Fitting a nanobody to a MoaD/ThiS family protein

This site posed the problem of covering exposed nonpolar side chains while accommodating the charges and glycine-rich tail beside them. The target was a MoaD/ThiS family protein from Desulfatirhabdium butyrativorans, and the binder was a nanobody, numbered sequentially along its chain. Structures and outcomes alike came from computation, not from an assay.

Target sequence: MQITIEFLGLTSLSKALGKSILAELTDNSSVSDMIRWLVARHGKKTSDSLLDSTGQVDDTIQVIVNDEGFLRRDLWPDRLLKNGDTVKLMLLVGGG

Starting nanobody: QVKLQESGGGLVQPGGSLRLSCASSVPLSILAYLGWYRQAPGKQRELVAGILSDGETGYADSVKGRFTISRDDAKNTVFLQMNSLTTEDTAVYYCNAVLLEGRRFEEYWGQGTQVTVSS

Co-folded model of the target and the binder:
């Protein structure tokens, strides 16, 4: 299945990949599977941008599927994607 | 607590323009994200536009080229300029903000402002 991934605030990734990419995922892939696909496909620079030192997705990374609002992180493994979905992958940095 | 107050909604004819404002009780610089959502009767709330702390913006496809989100940090205010309005844009528009502190993700919402596009 094909989905669109849009990057906001992820400057290193968007410079390398573009602000929007098409992803070919296996059917019934979750949001978590999509993130693993990105890391596997695009190497250390992507893992440095998305993962923390323990290998988990960094706290600053947030996701919106199909403009529905921010998806709670504990729902990422269970949110299945469909052909034609758009996922906004964002780096949010607190002020200060 | 972050408090958000929208204003600028109203009745407008198709093809017209409106500018929405969202006043924040805190400096915008401490917020990780500001955005506008809308909800039409009987529909789910949907993202319209967002602006990140570094000024980068994102839009829903349905509003690209017609709507512009912007911020004025001196006034603690976020704006949504809406041009070329159609009846499909009729909804309650909500301001949204995110305060992010480590793993603490805190969302705040305004009470909404009605936009009605009709001839």
């Amino acid at each position: 299945m094909q989905i669109t991934i849009e990057f906001l605030g992820l400057t290193s990734l968007s410079k390398a990949l573009g602000k929007s990419i098409l992803a070919e995922l296996t059917d019934n892939s979750s949001v978590s599977d999509m993130i693993r696909w990105l890391v596997a496909r695009h190497g250390k620079k992507t893992s440095d941008s998305l993962l923390d030192s323990t290998g988990q997705v960094d706290d600053t990374i947030q996701v919106i599927v199909n403009d529905e609002g921010f998806l709670r992180r504990d729902l990422w493994p269970d949110r299945l994607l469909k052909n034609g979905d758009t996922v906004k992958l964002m780096l949010l940095v607190g002020g200060g | 607590q972050v408090k958000l107050q929208e204003s600028g909604g109203g009745l407008v004819q198709p093809g017209g323009s409106l500018r929405l404002s969202c006043a924040s009780s805190v400096p915008l610089s401490i917020l990780a994200y500001l955005g506008w959502y809308r909800q039409a009767p009987g529909k789910q709330r949907e993202l319209v536009a967002g602006i990140l702390s570094d000024g980068e913006t994102g839009y829903a496809d349905s509003v690209k080229g017609r709507f512009t989100i912007s911020r004025d940090d001196a006034k603690n205010t976020v704006f949504l300029q809406m041009n070329s309005l159609t009846t499909e844009d009729t909804a309650v528009y909500y301001c949204n903000a995110v305060l992010l502190e480590g793993r603490r993700f805190e969302e705040y919402w305004g009470q909404g402002t009605q936009v009605t596009v009709s001839s």

In the starting model, the binder's Ala32, Tyr33, Val98, Leu100 and Phe105 covered a target patch made of Gln62, Phe70, Met90 and Leu92. From CDR2, Leu52 and Glu56 rested on target Leu8, with Glu56 also hydrogen bonding to the backbone of Gly9. Binder Arg103 formed a salt bridge with target Asp59. Each round was compared with the reference, the best design up to that point. Mutated residues always belonged to the binder.

Round 1 changed Asn96 to Leu and Phe105 to Tyr, and predicted affinity was severely compromised. In the reference, Asn96 grazed target Phe70, while Phe105 lay against Gln62 and Phe70. The variant could not be placed with confidence, so neither the added hydroxyl nor the lost amide could be singled out.

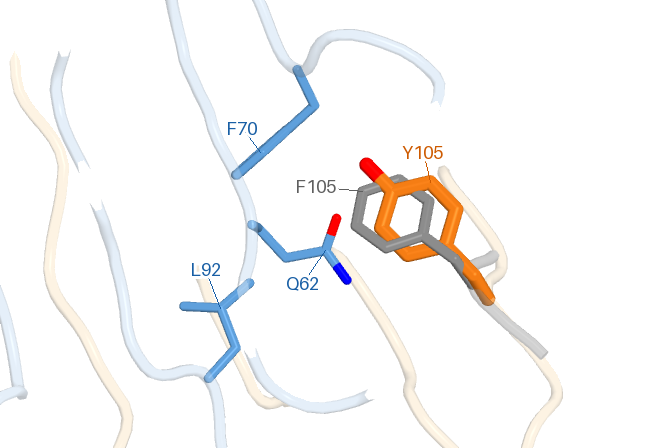
Phe105 to Tyr, overlaid on the reference pose near target Gln62, Phe70 and Leu92, with the old side chain gray, the new one orange and target residues blue. The close-ups each come from a single predicted structure, whose polar contacts are dashed; the text follows the consensus of the predictions, so the two can differ.

Round 2 changed Tyr33 to Phe, which probably improved binding, according to the model. Both rings sat against target Phe70, Met90 and Leu92. The only difference was a hydroxyl, which may have been costly to bury among three nonpolar side chains. This variant became the reference.

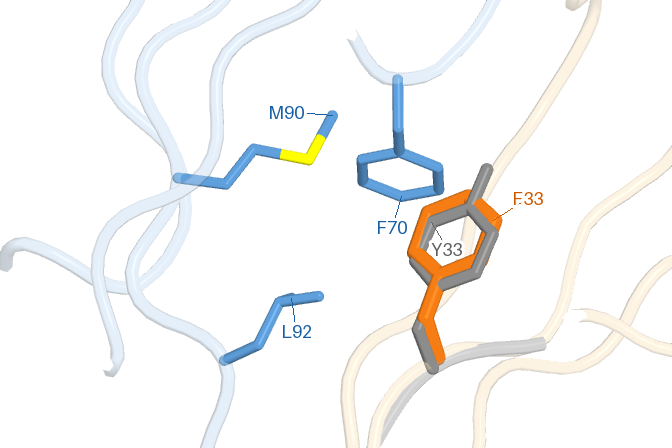
Tyr33 to Phe beside target Phe70, Met90 and Leu92.

In round 3, Leu100 to Phe made the predicted interaction weaker. The leucine had covered target Leu92, whereas the ring leaned toward Asp59 and Thr60. Giving up a nonpolar partner for two polar ones was plausibly a poor exchange, and Leu100 stayed.

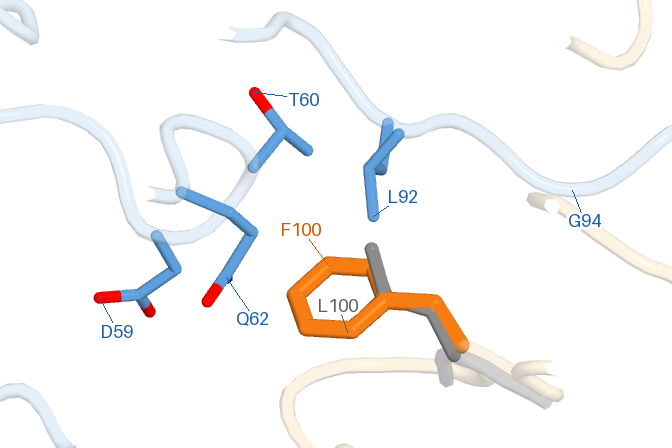
Leu100 to Phe with target Asp59, Thr60, Gln62, Leu92 and Gly94.

Round 4 paired Leu31 to Phe with Gly58 to Ala, giving what was predicted to be a tighter binder. Residue 31 went from no steady contact to brushing target Gly95, and the new methyl group at 58 firmed up a faint contact with target Leu8. Binder Ala32 also gained contact with target Val93, and binder Leu52 with Leu92. The pair seemed to seat the loops more closely, and both mutations entered the reference.

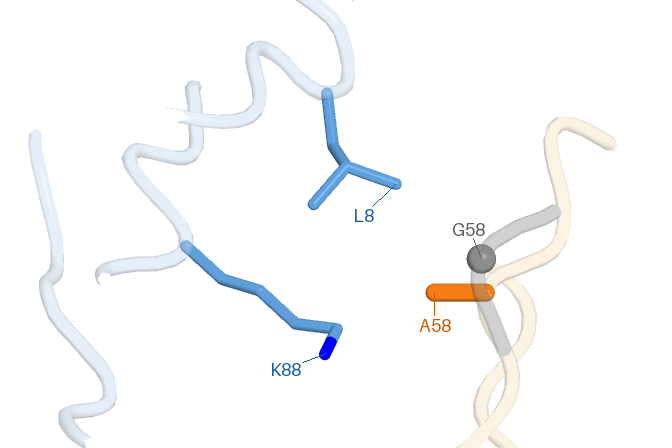
Gly58 to Ala beside target Leu8 and Lys88.

Round 5 combined Leu52 to Ile, Asp54 to Asn, Val98 to Ala and Leu100 to Phe, and the computed advantage went to the variant. Ile52 kept target Leu8 and Leu92, Asn54 grazed Thr11 as well as Gly9, and Ala98 gave up the valine's contact with Phe70. This time Phe100 reached target Asp59 and Thr60 without leaving Leu92. Binder Phe105 also gained Leu92, and binder Ala58 met target Lys88.

The smaller residue at 98 might have made room for the rings, although no variant tested that alone. All four mutations were carried forward, including one that had been unfavorable by itself.

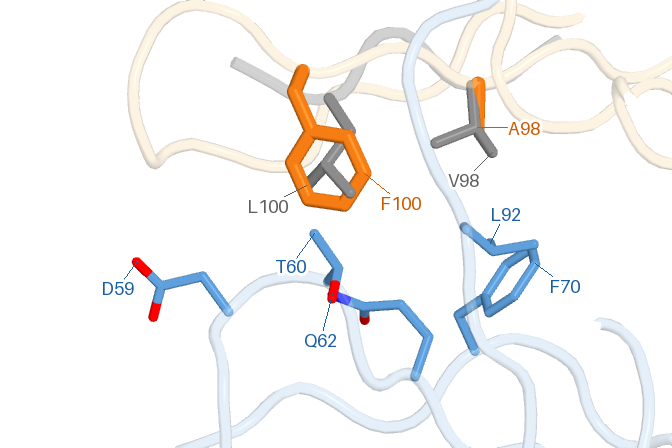
Leu100 to Phe and Val98 to Ala with target Asp59, Thr60, Gln62, Phe70 and Leu92.

Round 6 changed Phe33 to Asn, and predicted affinity fell steeply. No reliable pose emerged. A short polar amide presumably could not replace the ring's broad contact with target Phe70, Met90 and Leu92, so Phe33 remained.

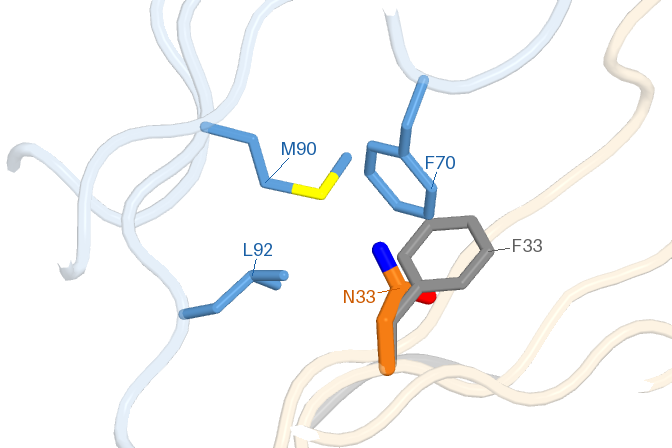
Phe33 to Asn near target Phe70, Met90 and Leu92.

Round 7 introduced Glu56 to Tyr and Tyr59 to Asn, which were expected to impair binding greatly. Tyr56 only skimmed target Leu8, Gly9 and Thr11, losing both the glutamate's packing on Leu8 and its hydrogen bond to the Gly9 backbone. Residue 59 grazed target Lys88 before and after. The contacts pointed toward position 56, though the pairing left that unproven, and neither mutation was kept.

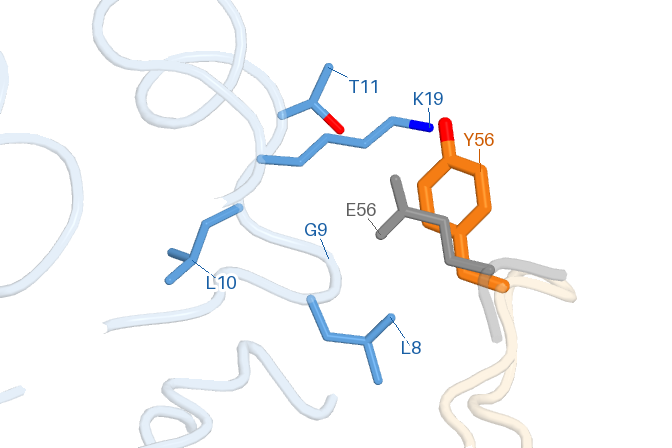
Glu56 to Tyr with target Leu8, Gly9, Leu10, Thr11 and Lys19.

In round 8, Thr57 to Val made the modelled interaction neither stronger nor weaker. These similarly shaped side chains both had only marginal contact with target Leu8, so swapping a hydroxyl for a methyl probably mattered little. The reference kept Thr57.

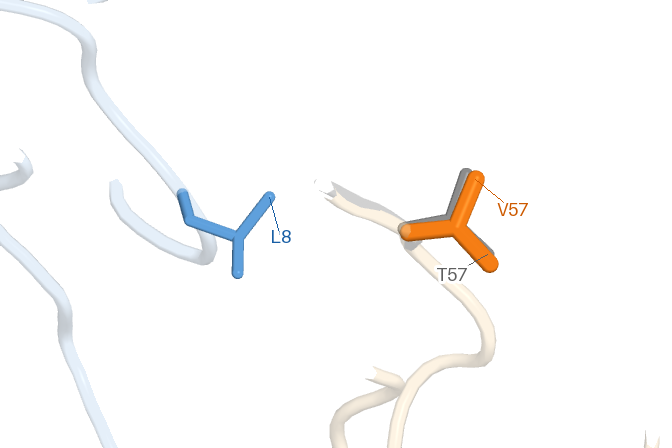
Thr57 to Val beside target Leu8.

Round 9 changed Ser29 to Leu and Ile52 to Tyr, yielding a far looser binder in the prediction. Ser29 had made a backbone hydrogen bond with target Gly95, but Leu29 merely brushed Gly95 and Gly96. Tyr52 added target Met90 to Leu8 and Leu92, while binder Phe33 lost Met90. Binder Ala32 and Ala58 also came away from target Val93 and Lys88, respectively. The larger residues may have disturbed their neighbors' fit, and both were dropped.

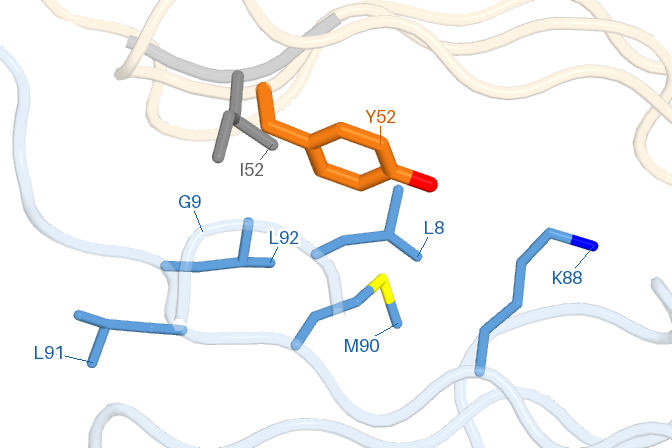
Ile52 to Tyr with target Leu8, Gly9, Lys88, Met90, Leu91 and Leu92.

Round 10 brought Phe33 to Tyr together with Ala58 to Phe, and the predicted advantage stayed with the reference. Phe58 reached beyond target Leu8 and Lys88 to Met90, while Tyr33 retained only Phe70 of its three target partners. Binder Glu56 also lost its packing on Leu8. Round 2 had already favored Phe at 33, so any further cost of crowding at 58 was uncertain.

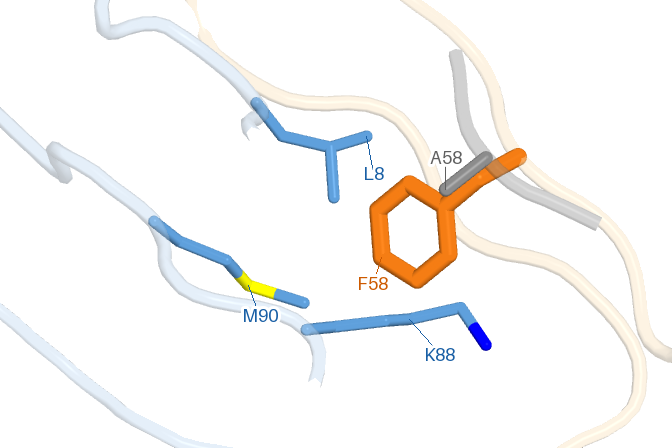
Ala58 to Phe beside target Leu8, Lys88 and Met90.

Round 11 changed Ala32 to Ser and Phe100 to Tyr, leaving predicted affinity essentially unaltered. Ser32 stayed on target Leu92 and traded packing on Val93 for hydrogen bonds to the backbone of Val93 and Gly94. Tyr100 still covered Asp59 and Leu92, and hydrogen bonded to Gln62 and the backbone of Asp59 and Thr60. Binder Phe33 lost Leu92, and the backbone bond to target Gly95 passed from binder Ser29 to Ile30. The new bonds may only have repaid the lost packing and displaced water, and the reference stood.

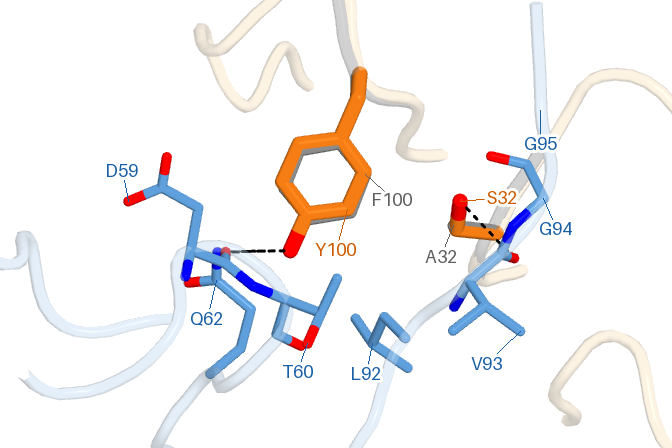
Phe100 to Tyr and Ala32 to Ser with target Asp59, Thr60, Gln62, Leu92, Val93, Gly94 and Gly95.

Round 12 joined Ala32 to Glu with Phe33 to Leu, a pair predicted to impair binding heavily. The model found no dependable pose. The mutations put a charge where alanine had nestled against target Leu92 and Val93, and removed the ring that covered Phe70, Met90 and Leu92. Either could have been responsible, and neither was retained.

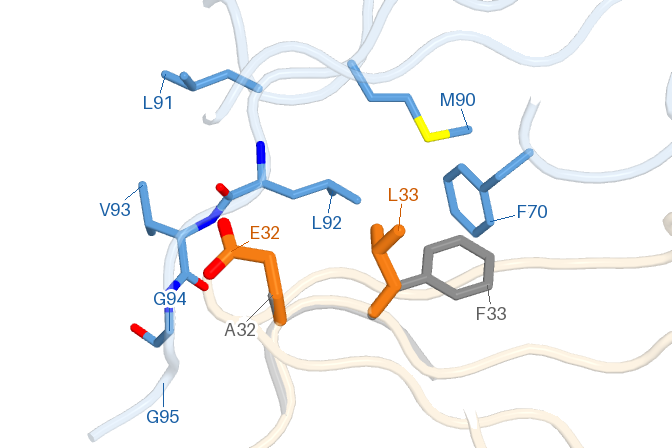
Phe33 to Leu and Ala32 to Glu, overlaid on the reference pose near target Phe70 and residues Met90 through Gly95.

In round 13, Thr57 to Phe, Ala58 to Gln, Phe100 to Lys and Phe105 to Lys made the computed interaction much weaker. Again the placement was too uncertain to read. Two rings that had covered target Leu92 became charged chains, and two small residues near target Leu8 grew. Losing that nonpolar cover was a plausible cause, but the four effects could not be separated. The reference was unchanged.

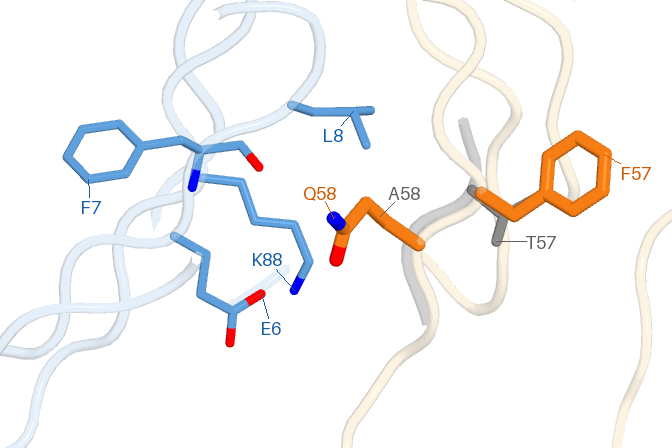
Ala58 to Gln and Thr57 to Phe, overlaid on the reference pose near target Glu6, Phe7, Leu8 and Lys88.

Round 14 changed Phe105 to Leu, giving a binder predicted to be neither tighter nor looser. Leucine met the same target residues, Gln62, Phe70 and Leu92, which suggested that nonpolar bulk sufficed without a ring. Binder Phe100 slipped off target Asp59 and Thr60, and binder Ile30 took over the bond to Gly95. Phe105 was retained.

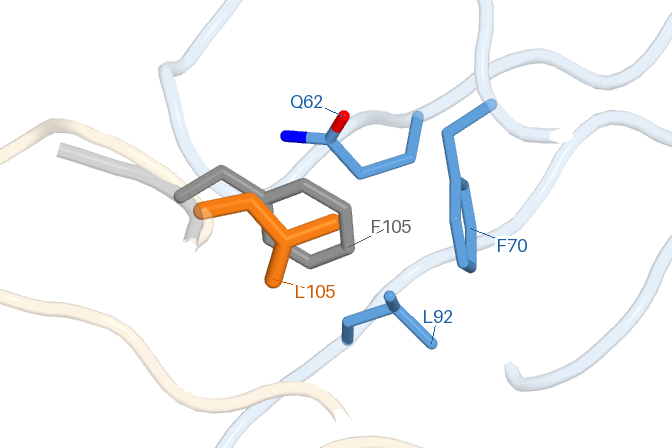
Phe105 to Leu beside target Gln62, Phe70 and Leu92.

Round 15 combined Phe33 to Leu, Thr57 to Val, Tyr59 to Arg and Arg103 to Lys, and the prediction favored the reference by a wide margin. Leu33 held target Phe70 and Leu92 but missed Met90, and binder Glu56 lost its packing on Leu8. Lys103 preserved the salt bridge to target Asp59, while residues 57 and 59 remained at the fringe of Leu8 and Lys88. Val57 alone had been neutral, and the shorter reach at 33 was the likeliest of the remaining explanations.

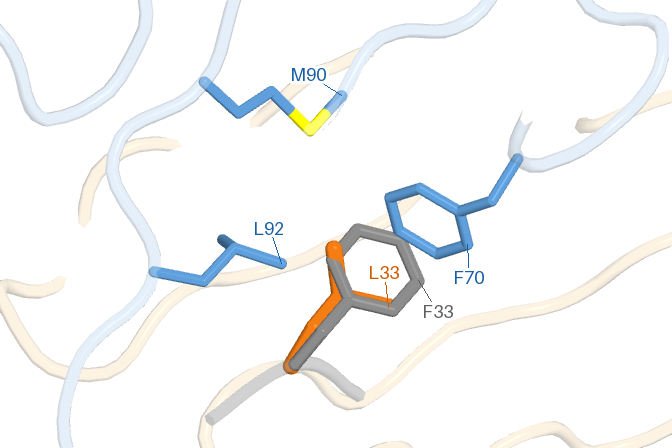
Phe33 to Leu with target Phe70, Met90 and Leu92.

Round 16 changed Asn54 to Ser and Ala58 to Asp, and predicted affinity stayed about level. Ser54 lost the faint contacts with target Gly9 and Thr11. Asp58 kept its packing on Leu8 and Lys88 and formed a salt bridge with Lys88, but also approached the target's Glu6 and Asp67, so attraction and repulsion may have cancelled. Along the tail, binder Ile30 bonded to the backbone of Gly95 and Gly96, replacing Ser29, and binder Ala32 left Val93. Neither mutation was adopted.

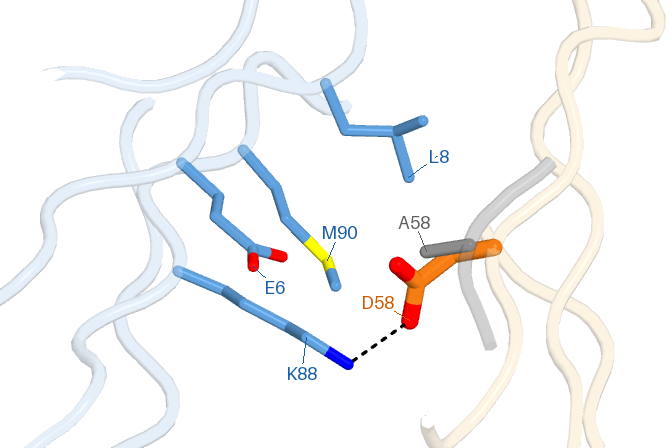
Ala58 to Asp with target Glu6, Leu8, Lys88 and Met90.

Round 17 changed Glu107 to Gln, which probably made no difference to binding in the model. The neutral amide settled against target Phe70, which the glutamate had only brushed. That closer contact brought no evident benefit, and Glu107 stayed.

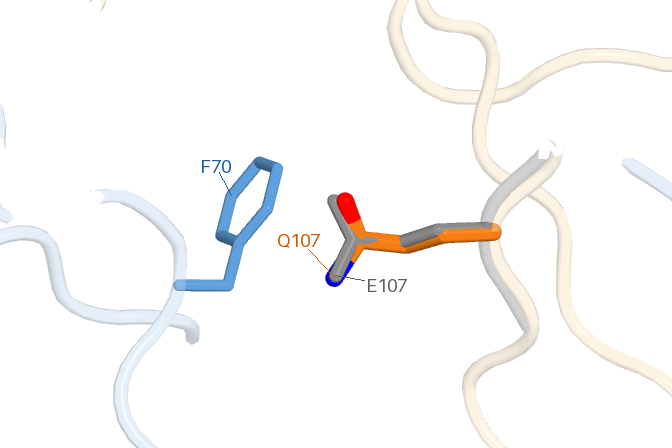
Glu107 to Gln beside target Phe70.

The best design overall was the one from round 5. It differed from the start by Phe31, Phe33, Ile52, Asn54, Ala58, Ala98 and Phe100, and was predicted to bind far better, with a confidently modelled interface.

Final nanobody: QVKLQESGGGLVQPGGSLRLSCASSVPLSIFAFLGWYRQAPGKQRELVAGIISNGETAYADSVKGRFTISRDDAKNTVFLQMNSLTTEDTAVYYCNAALFEGRRFEEYWGQGTQVTVSS

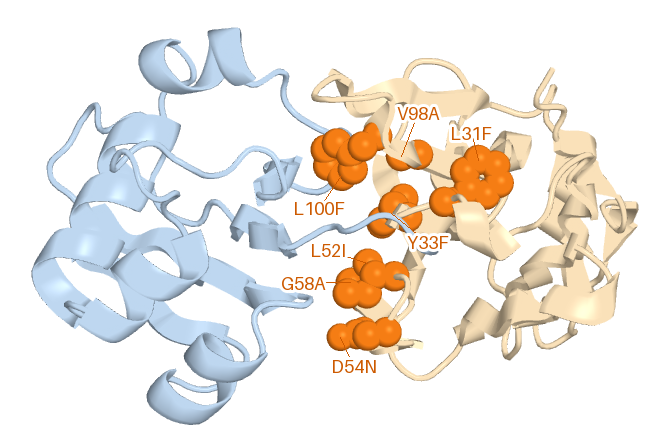
The whole final complex, with the target pale blue, the binder pale orange and side chains that differ from the start as orange spheres.

The predictions favored close nonpolar coverage of the target's Leu8, Phe70, Met90 and Leu92. The clearest preference was for Phe at binder position 33, spanning the last three. Around it, the favored arrangement had a small residue at 32, a branched aliphatic at 52, Ala at 58, and Phe or Leu at 105. An aromatic residue at 100 suited the site when its surroundings let it stay on Leu92. At the rim, the best design kept Glu56 bonded to target Gly9, Arg103 paired with target Asp59, and backbone bonds from Ser29 and Leu47 to target Gly95 and Asp67.

The predictions argued most directly against a small polar residue at 33. With less certainty, because the mutations came in groups, they also disfavored charges at 32, 100 and 105, replacing Glu56, and large rings at 52 or 58, which coincided with residue 33 losing Met90. Extra hydrogen bonds and an extra salt bridge brought no net predicted gain in the variants that made them.